The target is a pyridoxamine 5'-phosphate oxidase family protein from Bacillota, or one domain of it: MRKAEREVFGIENFYRIALSGDVIVLAFNNGEYPYVLPVNYGCELRDDNLYFYFHGALEGNKYDFIYDNAKLTFEIDCNHELIVKYDKGYCTMAYDSIIGKGVLRELKDYDEIYKALNILVKHHHKDDDFKFNPAAISRTRVFEIKATNITGKSKK

The starting minibinder is: GVENVEIDPEIQKLLDDAMDQLIKKSGDEELAKEIRKDFEPVIREYLSKGENGDKEELLEKLEAVIEKNKGKLSEPIIFALGIFAMKVANQ

Computed backbone of the complex, before any changes:
């Protein structure tokens, strides 16, 4: 971690990196090999804490690992750019990343689910005229991850 | 017979909560009673099948109730009823 790589500090910088990414990779302890699940997410900075929101189908094998108070490690990387140094005969990949721990909660409250789904939509859409389809809502479960122990990197 | 199927207390709670959301957001108790009457037969039909109940069929019919009534409902209420349908199917 030298010259082209710099540690990033502070919750506001972690939030900025999180806002730039599209996929959060979740890792759960499974004993022999970890279970890894990439999902699209939205994020919120609230009371100096970073929260992630995601949703999923009503059923699936992932729910062996996704339950209330489940502990996980997460990773986000984004802003990838190949940088080529032709005069020096090498190249490198620039990127931003955050890694952290989190505790998972399924949202049950009507207002919390509504808020989380809107955060998800805003993260991936900038269009204010998006309208929820009842069939899509009825077929999804919504989850919150409260992040802790976050480290960040910016490689140029 | 389907009209005589008892809706269990947990699903009754979900119905109560959803109608409370509708009343809170619309101020219209009569509309809540109408919407509840549309949901109950769908739920009774599903429950009447016991272990043979089809969750996909249940969801389609609950979604149809929402669609049938959407001209009388604001978007926040349509959203709340979608959440209600999810909760019933996830029982």

The site centres on two helical stretches of the target, one carrying Tyr110, Asp111, Ile113, Tyr114 and Leu117, the other Pro134, Ala135, Ile137, Ser138 and Arg139, with Lys108 and Phe132 in nearby loops. The binder meets it with helices 1, 3 and 4. All structures and changes in binding here are computed, not measured. Each trial alters the parent sequence, the best design up to that point.

## Trial 1: position 78

Ile78→Val shortens a helix 4 side chain that rests on the target's Pro134. The prediction suggests essentially unchanged binding, and the parent stays. Valine still reaches Pro134, so the extra carbon seems dispensable, although the binder's Phe79 loses touch with target Ile113.

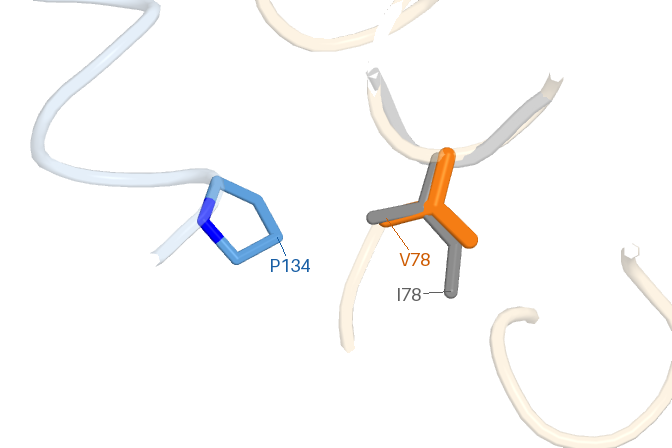
Ile78→Val beside Pro134, with the old side chain gray, the new one orange and the target blue. Only one of the repeated predictions is pictured each time, with dashes for its possible hydrogen bonds; the text follows the consensus of the predictions, so the two can differ.

## Trial 2: position 63

Glu63→Arg replaces a helix 3 residue that lies against target Ala135, hydrogen-bonds to Ser138 and forms a salt bridge with Arg139. Set beside the parent, it is predicted to be far worse, with no reliable binding arrangement. Reversing the charge probably turns attraction to Arg139 into repulsion.

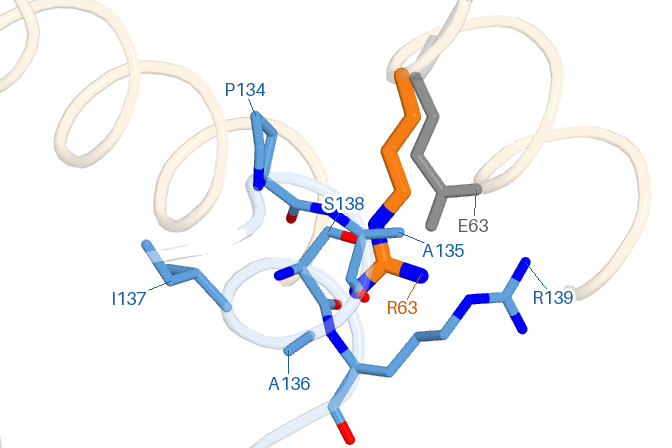
Glu63→Arg overlaid on the parent's pose, with target residues Pro134 through Arg139.

## Trial 3: positions 59 and 87

Leu59→Tyr and Lys87→Phe come together. Leu59, in helix 3, contacts target Ser138 and Arg139; Lys87, in helix 4, leans on Tyr110 and hydrogen-bonds to the Lys108 backbone. The pair makes for a much worse predicted binder, which cannot be placed with confidence. Tyrosine may be too bulky, and phenylalanine cannot donate that hydrogen bond; either could be responsible.

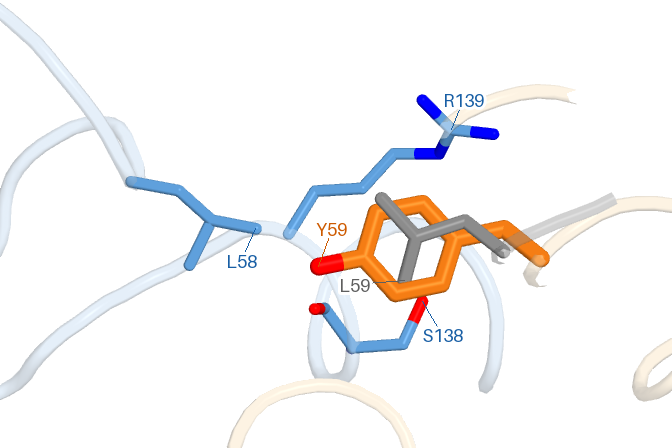
Leu59→Tyr overlaid on the parent's pose, near target Leu58, Ser138 and Arg139.

## Trial 4: positions 56 and 86

Glu56→Asp shortens helix 3's other salt-bridge partner for target Arg139, while Met86→Arg replaces a helix 4 contact with Ser138. With both built in, the target is expected to find a far looser partner, and no convincing complex emerges. A positive charge near Arg139 is a plausible cause, but the swaps are not separated.

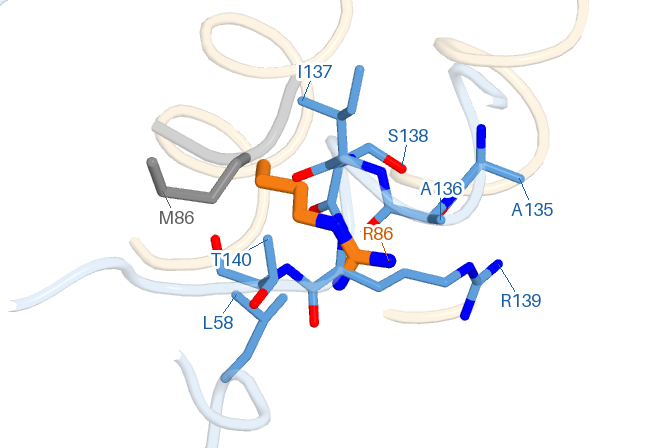
Met86→Arg overlaid on the parent's pose, with target Leu58 and Ala135 through Thr140.

## Trial 5: positions 84 and 85

Phe84→His and Ala85→Pro change helix 4 residues that only graze target Tyr110 and Ser138, respectively. Modelling suggests much poorer binding, without a dependable pose. Such faint contacts explain little; proline may disrupt the helix, or histidine may weaken the binder's own packing.

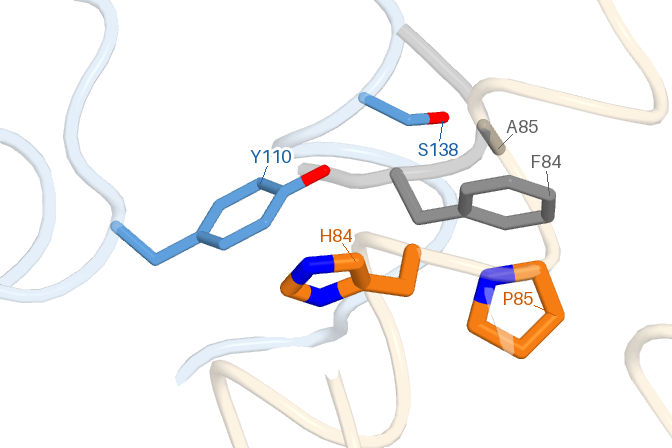
Phe84→His and Ala85→Pro with target Tyr110 and Ser138.

## Trial 6: positions 83 and 86

Ile83→Thr and Met86→Lys both sit in helix 4, where Ile83 covers target Tyr110 and Ile113, and Met86 meets Ser138. The predicted comparison with the parent comes out far worse, leaving the docking uncertain. Position 86 again carries a positive charge near Arg139, though the smaller, more polar threonine could also contribute.

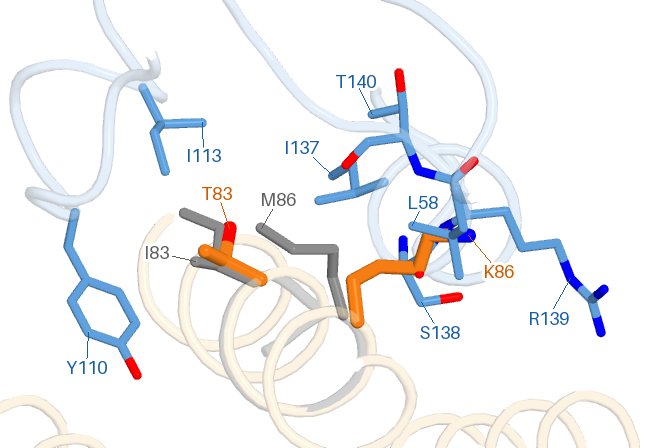
Met86→Lys and Ile83→Thr overlaid on the parent's pose, near target Tyr110, Ile113, Ser138 and Arg139.

## Trial 7: position 21

Gln21→Arg changes a helix 1 residue lying against target Tyr110. This makes for a worse predicted binder. Arginine keeps that contact and forms a salt bridge with Asp111, while the binder's Lys87 gains contact with target Lys108. However, the binder's Lys25 loses its own bridge to Asp111, so the new ion pair seems merely to displace an existing one.

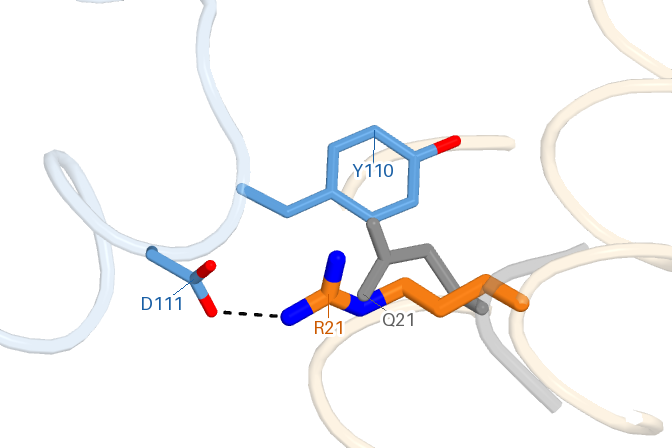
Gln21→Arg with target Tyr110 and Asp111.

## Trial 8: positions 18 and 79

Ala18→Phe enlarges a residue that just brushes target Tyr110. Phe79→Ser removes a helix 4 ring nestled among Ile113, Tyr114, Leu117, Phe132 and Ile137. Given these swaps, the target should find a far looser partner, and the prediction settles on no clear pose. Serine probably suits that hydrophobic patch poorly, though crowding at 18 is also possible.

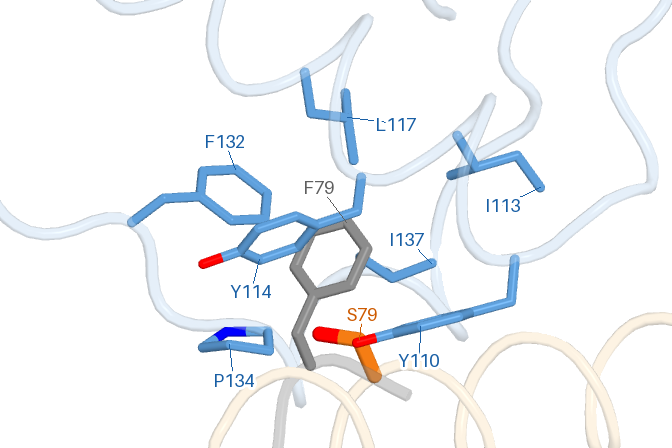
Phe79→Ser among target Ile113, Tyr114, Leu117, Phe132 and Ile137.

## Trial 9: positions 18 and 59

Ala18→Val, at the fringe of target Tyr110, accompanies Leu59→Ile, which lies against Ser138 and Arg139. The calculation suggests much poorer binding and gives no trustworthy complex. Both new side chains branch close to the backbone, which can be awkward in a helix, but the contacts do not explain so large a drop.

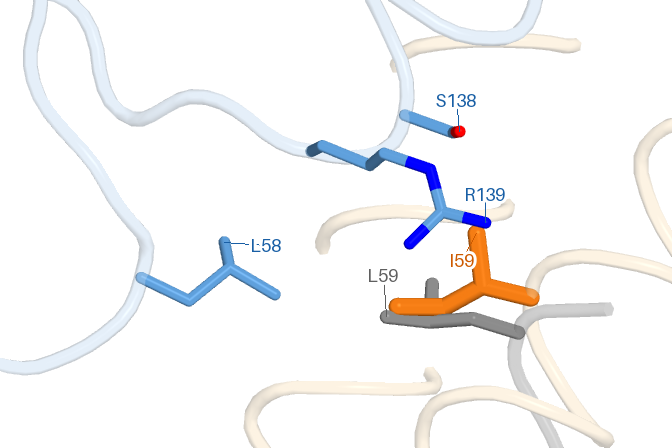
Leu59→Ile near target Leu58, Ser138 and Arg139.

## Trial 10: positions 79 and 83

Phe79→Val shrinks the residue in the target's hydrophobic patch, and Ile83→Leu reshapes its neighbour over Tyr110 and Ile113. Relative to the parent, predicted binding is worse. Val79 keeps Tyr114, Phe132 and Ile137 but loses Ile113 and Leu117; Leu83 adds Ile137. The binder's Glu75 and Pro76 gain contact with target Tyr114, while its Lys87 leaves Tyr110. Helix 4 may sit differently, but neither swap can be singled out.

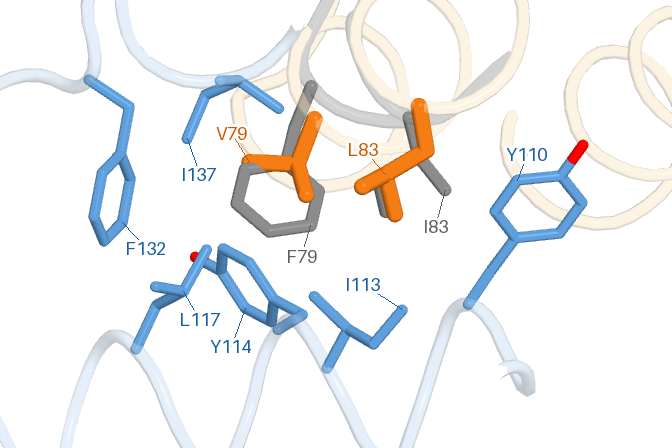
Phe79→Val and Ile83→Leu with target Tyr110, Ile113, Tyr114, Leu117, Phe132 and Ile137.

## Trial 11: position 80

Ala80→Val enlarges a small helix 4 residue facing target Tyr110. It makes for a better predicted binder and becomes the parent sequence. Valine touches the same tyrosine, and its two methyl groups probably cover the ring more fully.

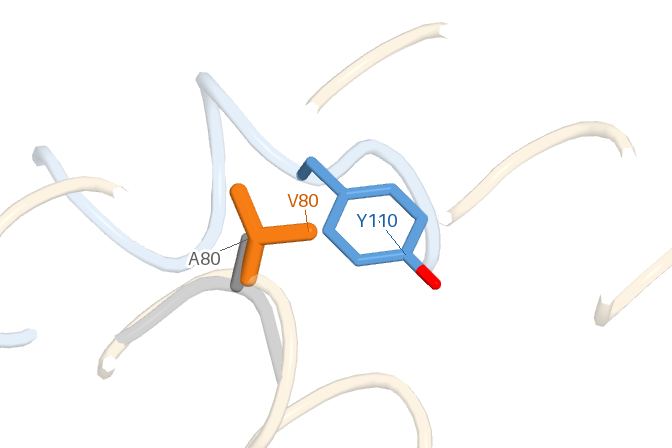
Ala80→Val against target Tyr110.

## Trial 12: positions 56 and 83

Glu56→Asp and Ile83→Thr now appear together, shortening a salt-bridge partner of target Arg139 and trimming the contact with Tyr110 and Ile113. The target is predicted to find this a far looser partner, with no well-defined pose, so the Val80 parent stays. Weakening two parts of the interface at once may be too much in this background.

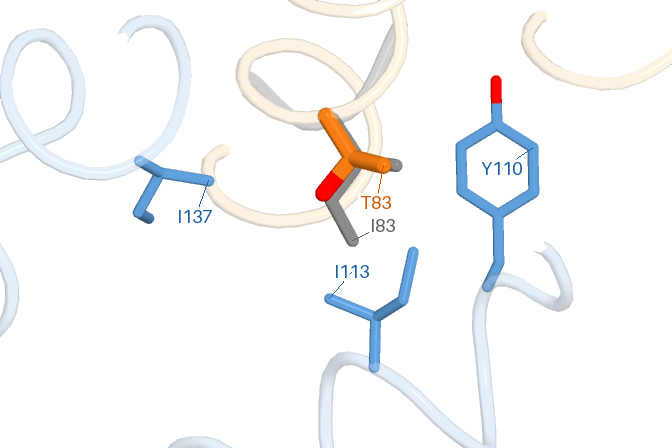
Ile83→Thr overlaid on the parent's pose, with target Tyr110, Ile113 and Ile137.

## Trial 13: positions 75 and 79

Glu75→Gln neutralises a helix 4 residue that skims target Lys131 and Phe132. Phe79→Val replaces the ring touching Tyr114, Leu117, Phe132 and Ile137. Modelling suggests better binding, and both swaps are carried forward.

Gln75 lies against Lys131 and hydrogen-bonds to the Phe132 backbone, plausibly because its amide offers a donor that glutamate lacks. Val79 keeps all but Leu117, and the binder's Pro76 gains target Tyr114. The smaller residue may let the helix approach more closely, but trial 10 shows that its value depends on context.

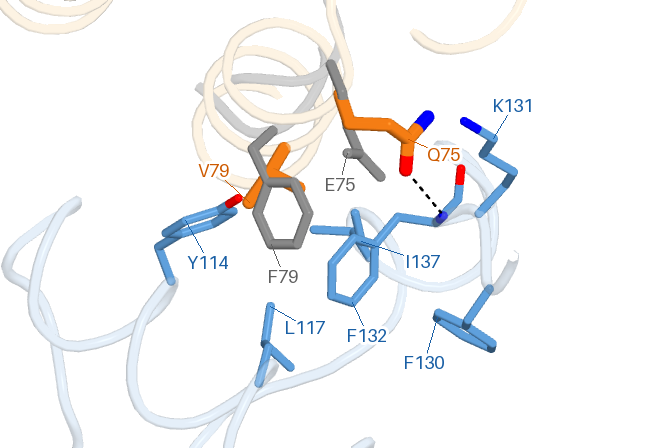
Phe79→Val and Glu75→Gln with target Tyr114, Leu117, Lys131, Phe132 and Ile137.

## Trial 14: position 56

Glu56→Asp, at the salt bridge to target Arg139, is tried alone. Against the current parent, predicted binding is about equivalent, and Glu56 stays. Aspartate still makes the bridge. This points toward the accompanying swaps in trials 4 and 12, although those had different parents.

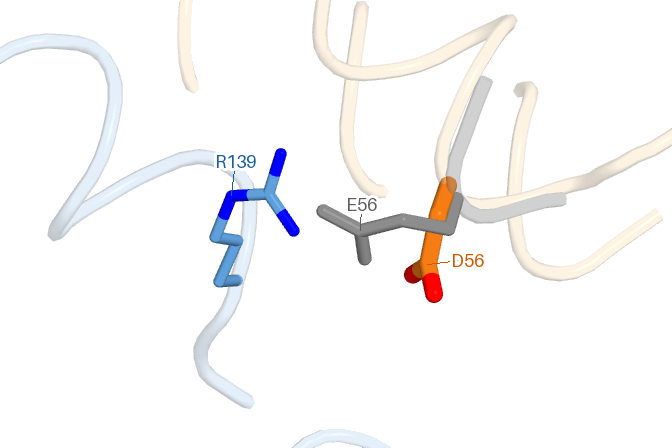
Glu56→Asp with target Arg139.

## Trial 15: positions 83 and 90

Ile83→Thr, over target Tyr110 and Ile113, is paired with Asn90→Leu, near the end of helix 4 and hardly reaching Glu106 and Arg141. Together they make for a better predicted binder, and both are kept.

Thr83 retains only Tyr110, while Leu90 packs against Arg141, presumably along its hydrocarbon stem. The binder's Val79 trades Ile137 for Leu117, its Glu63 and Lys87 gain packing on Ser138 and Lys108, and its Lys24 loses a salt bridge to Asp111. Leucine may offset the smaller threonine, or the remodelled helix may now accommodate it; the credit cannot be divided.

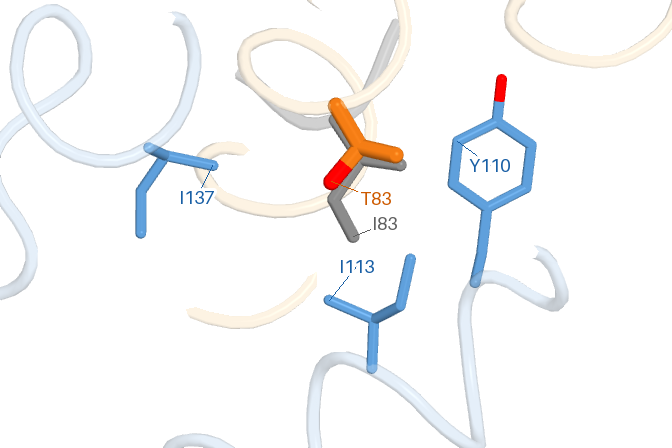
Ile83→Thr with target Tyr110, Ile113 and Ile137.

## What the target favors

The best design carries Gln75, Val79, Val80, Thr83 and Leu90. It has a confidently modelled interface and is predicted to bind far better than the start: GVENVEIDPEIQKLLDDAMDQLIKKSGDEELAKEIRKDFEPVIREYLSKGENGDKEELLEKLEAVIEKNKGKLSQPIIVVLGTFAMKVALQ

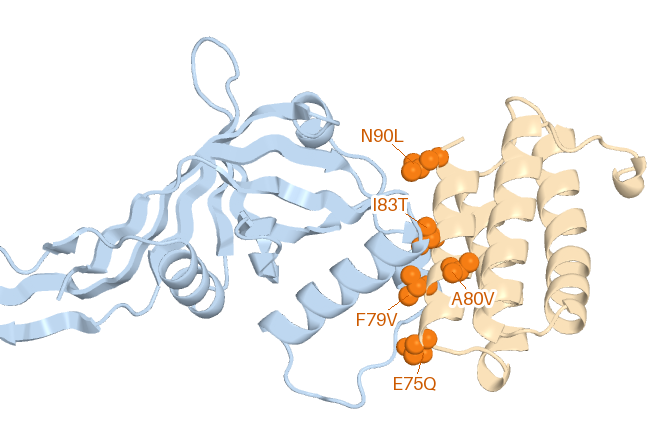
The final complex, with the target pale blue, the binder pale orange and side chains changed from the start as orange spheres.

The predictions favor compact hydrophobic side chains along binder helix 4: valine at 80 against target Tyr110, the only gain traced to one swap, and isoleucine or valine at 78 against Pro134. Valine at 79, facing Tyr114 and Phe132, is favored alongside a hydrogen-bond donor at 75, and threonine at 83 alongside leucine at 90. Both fare worse in other combinations.

Target Arg139 calls for acidic partners, with glutamate at binder position 63 and either acid at 56. The best design also keeps Gln21 on Tyr110, Lys25 paired with Asp111, and Lys87 bonded to the Lys108 backbone.

The predictions argue against arginine at 63 or 21. Less certainly, because these swaps came in pairs, they disfavor positive charge at 86, serine at 79, proline at 85, larger residues at 18, and replacing Leu59 or Lys87.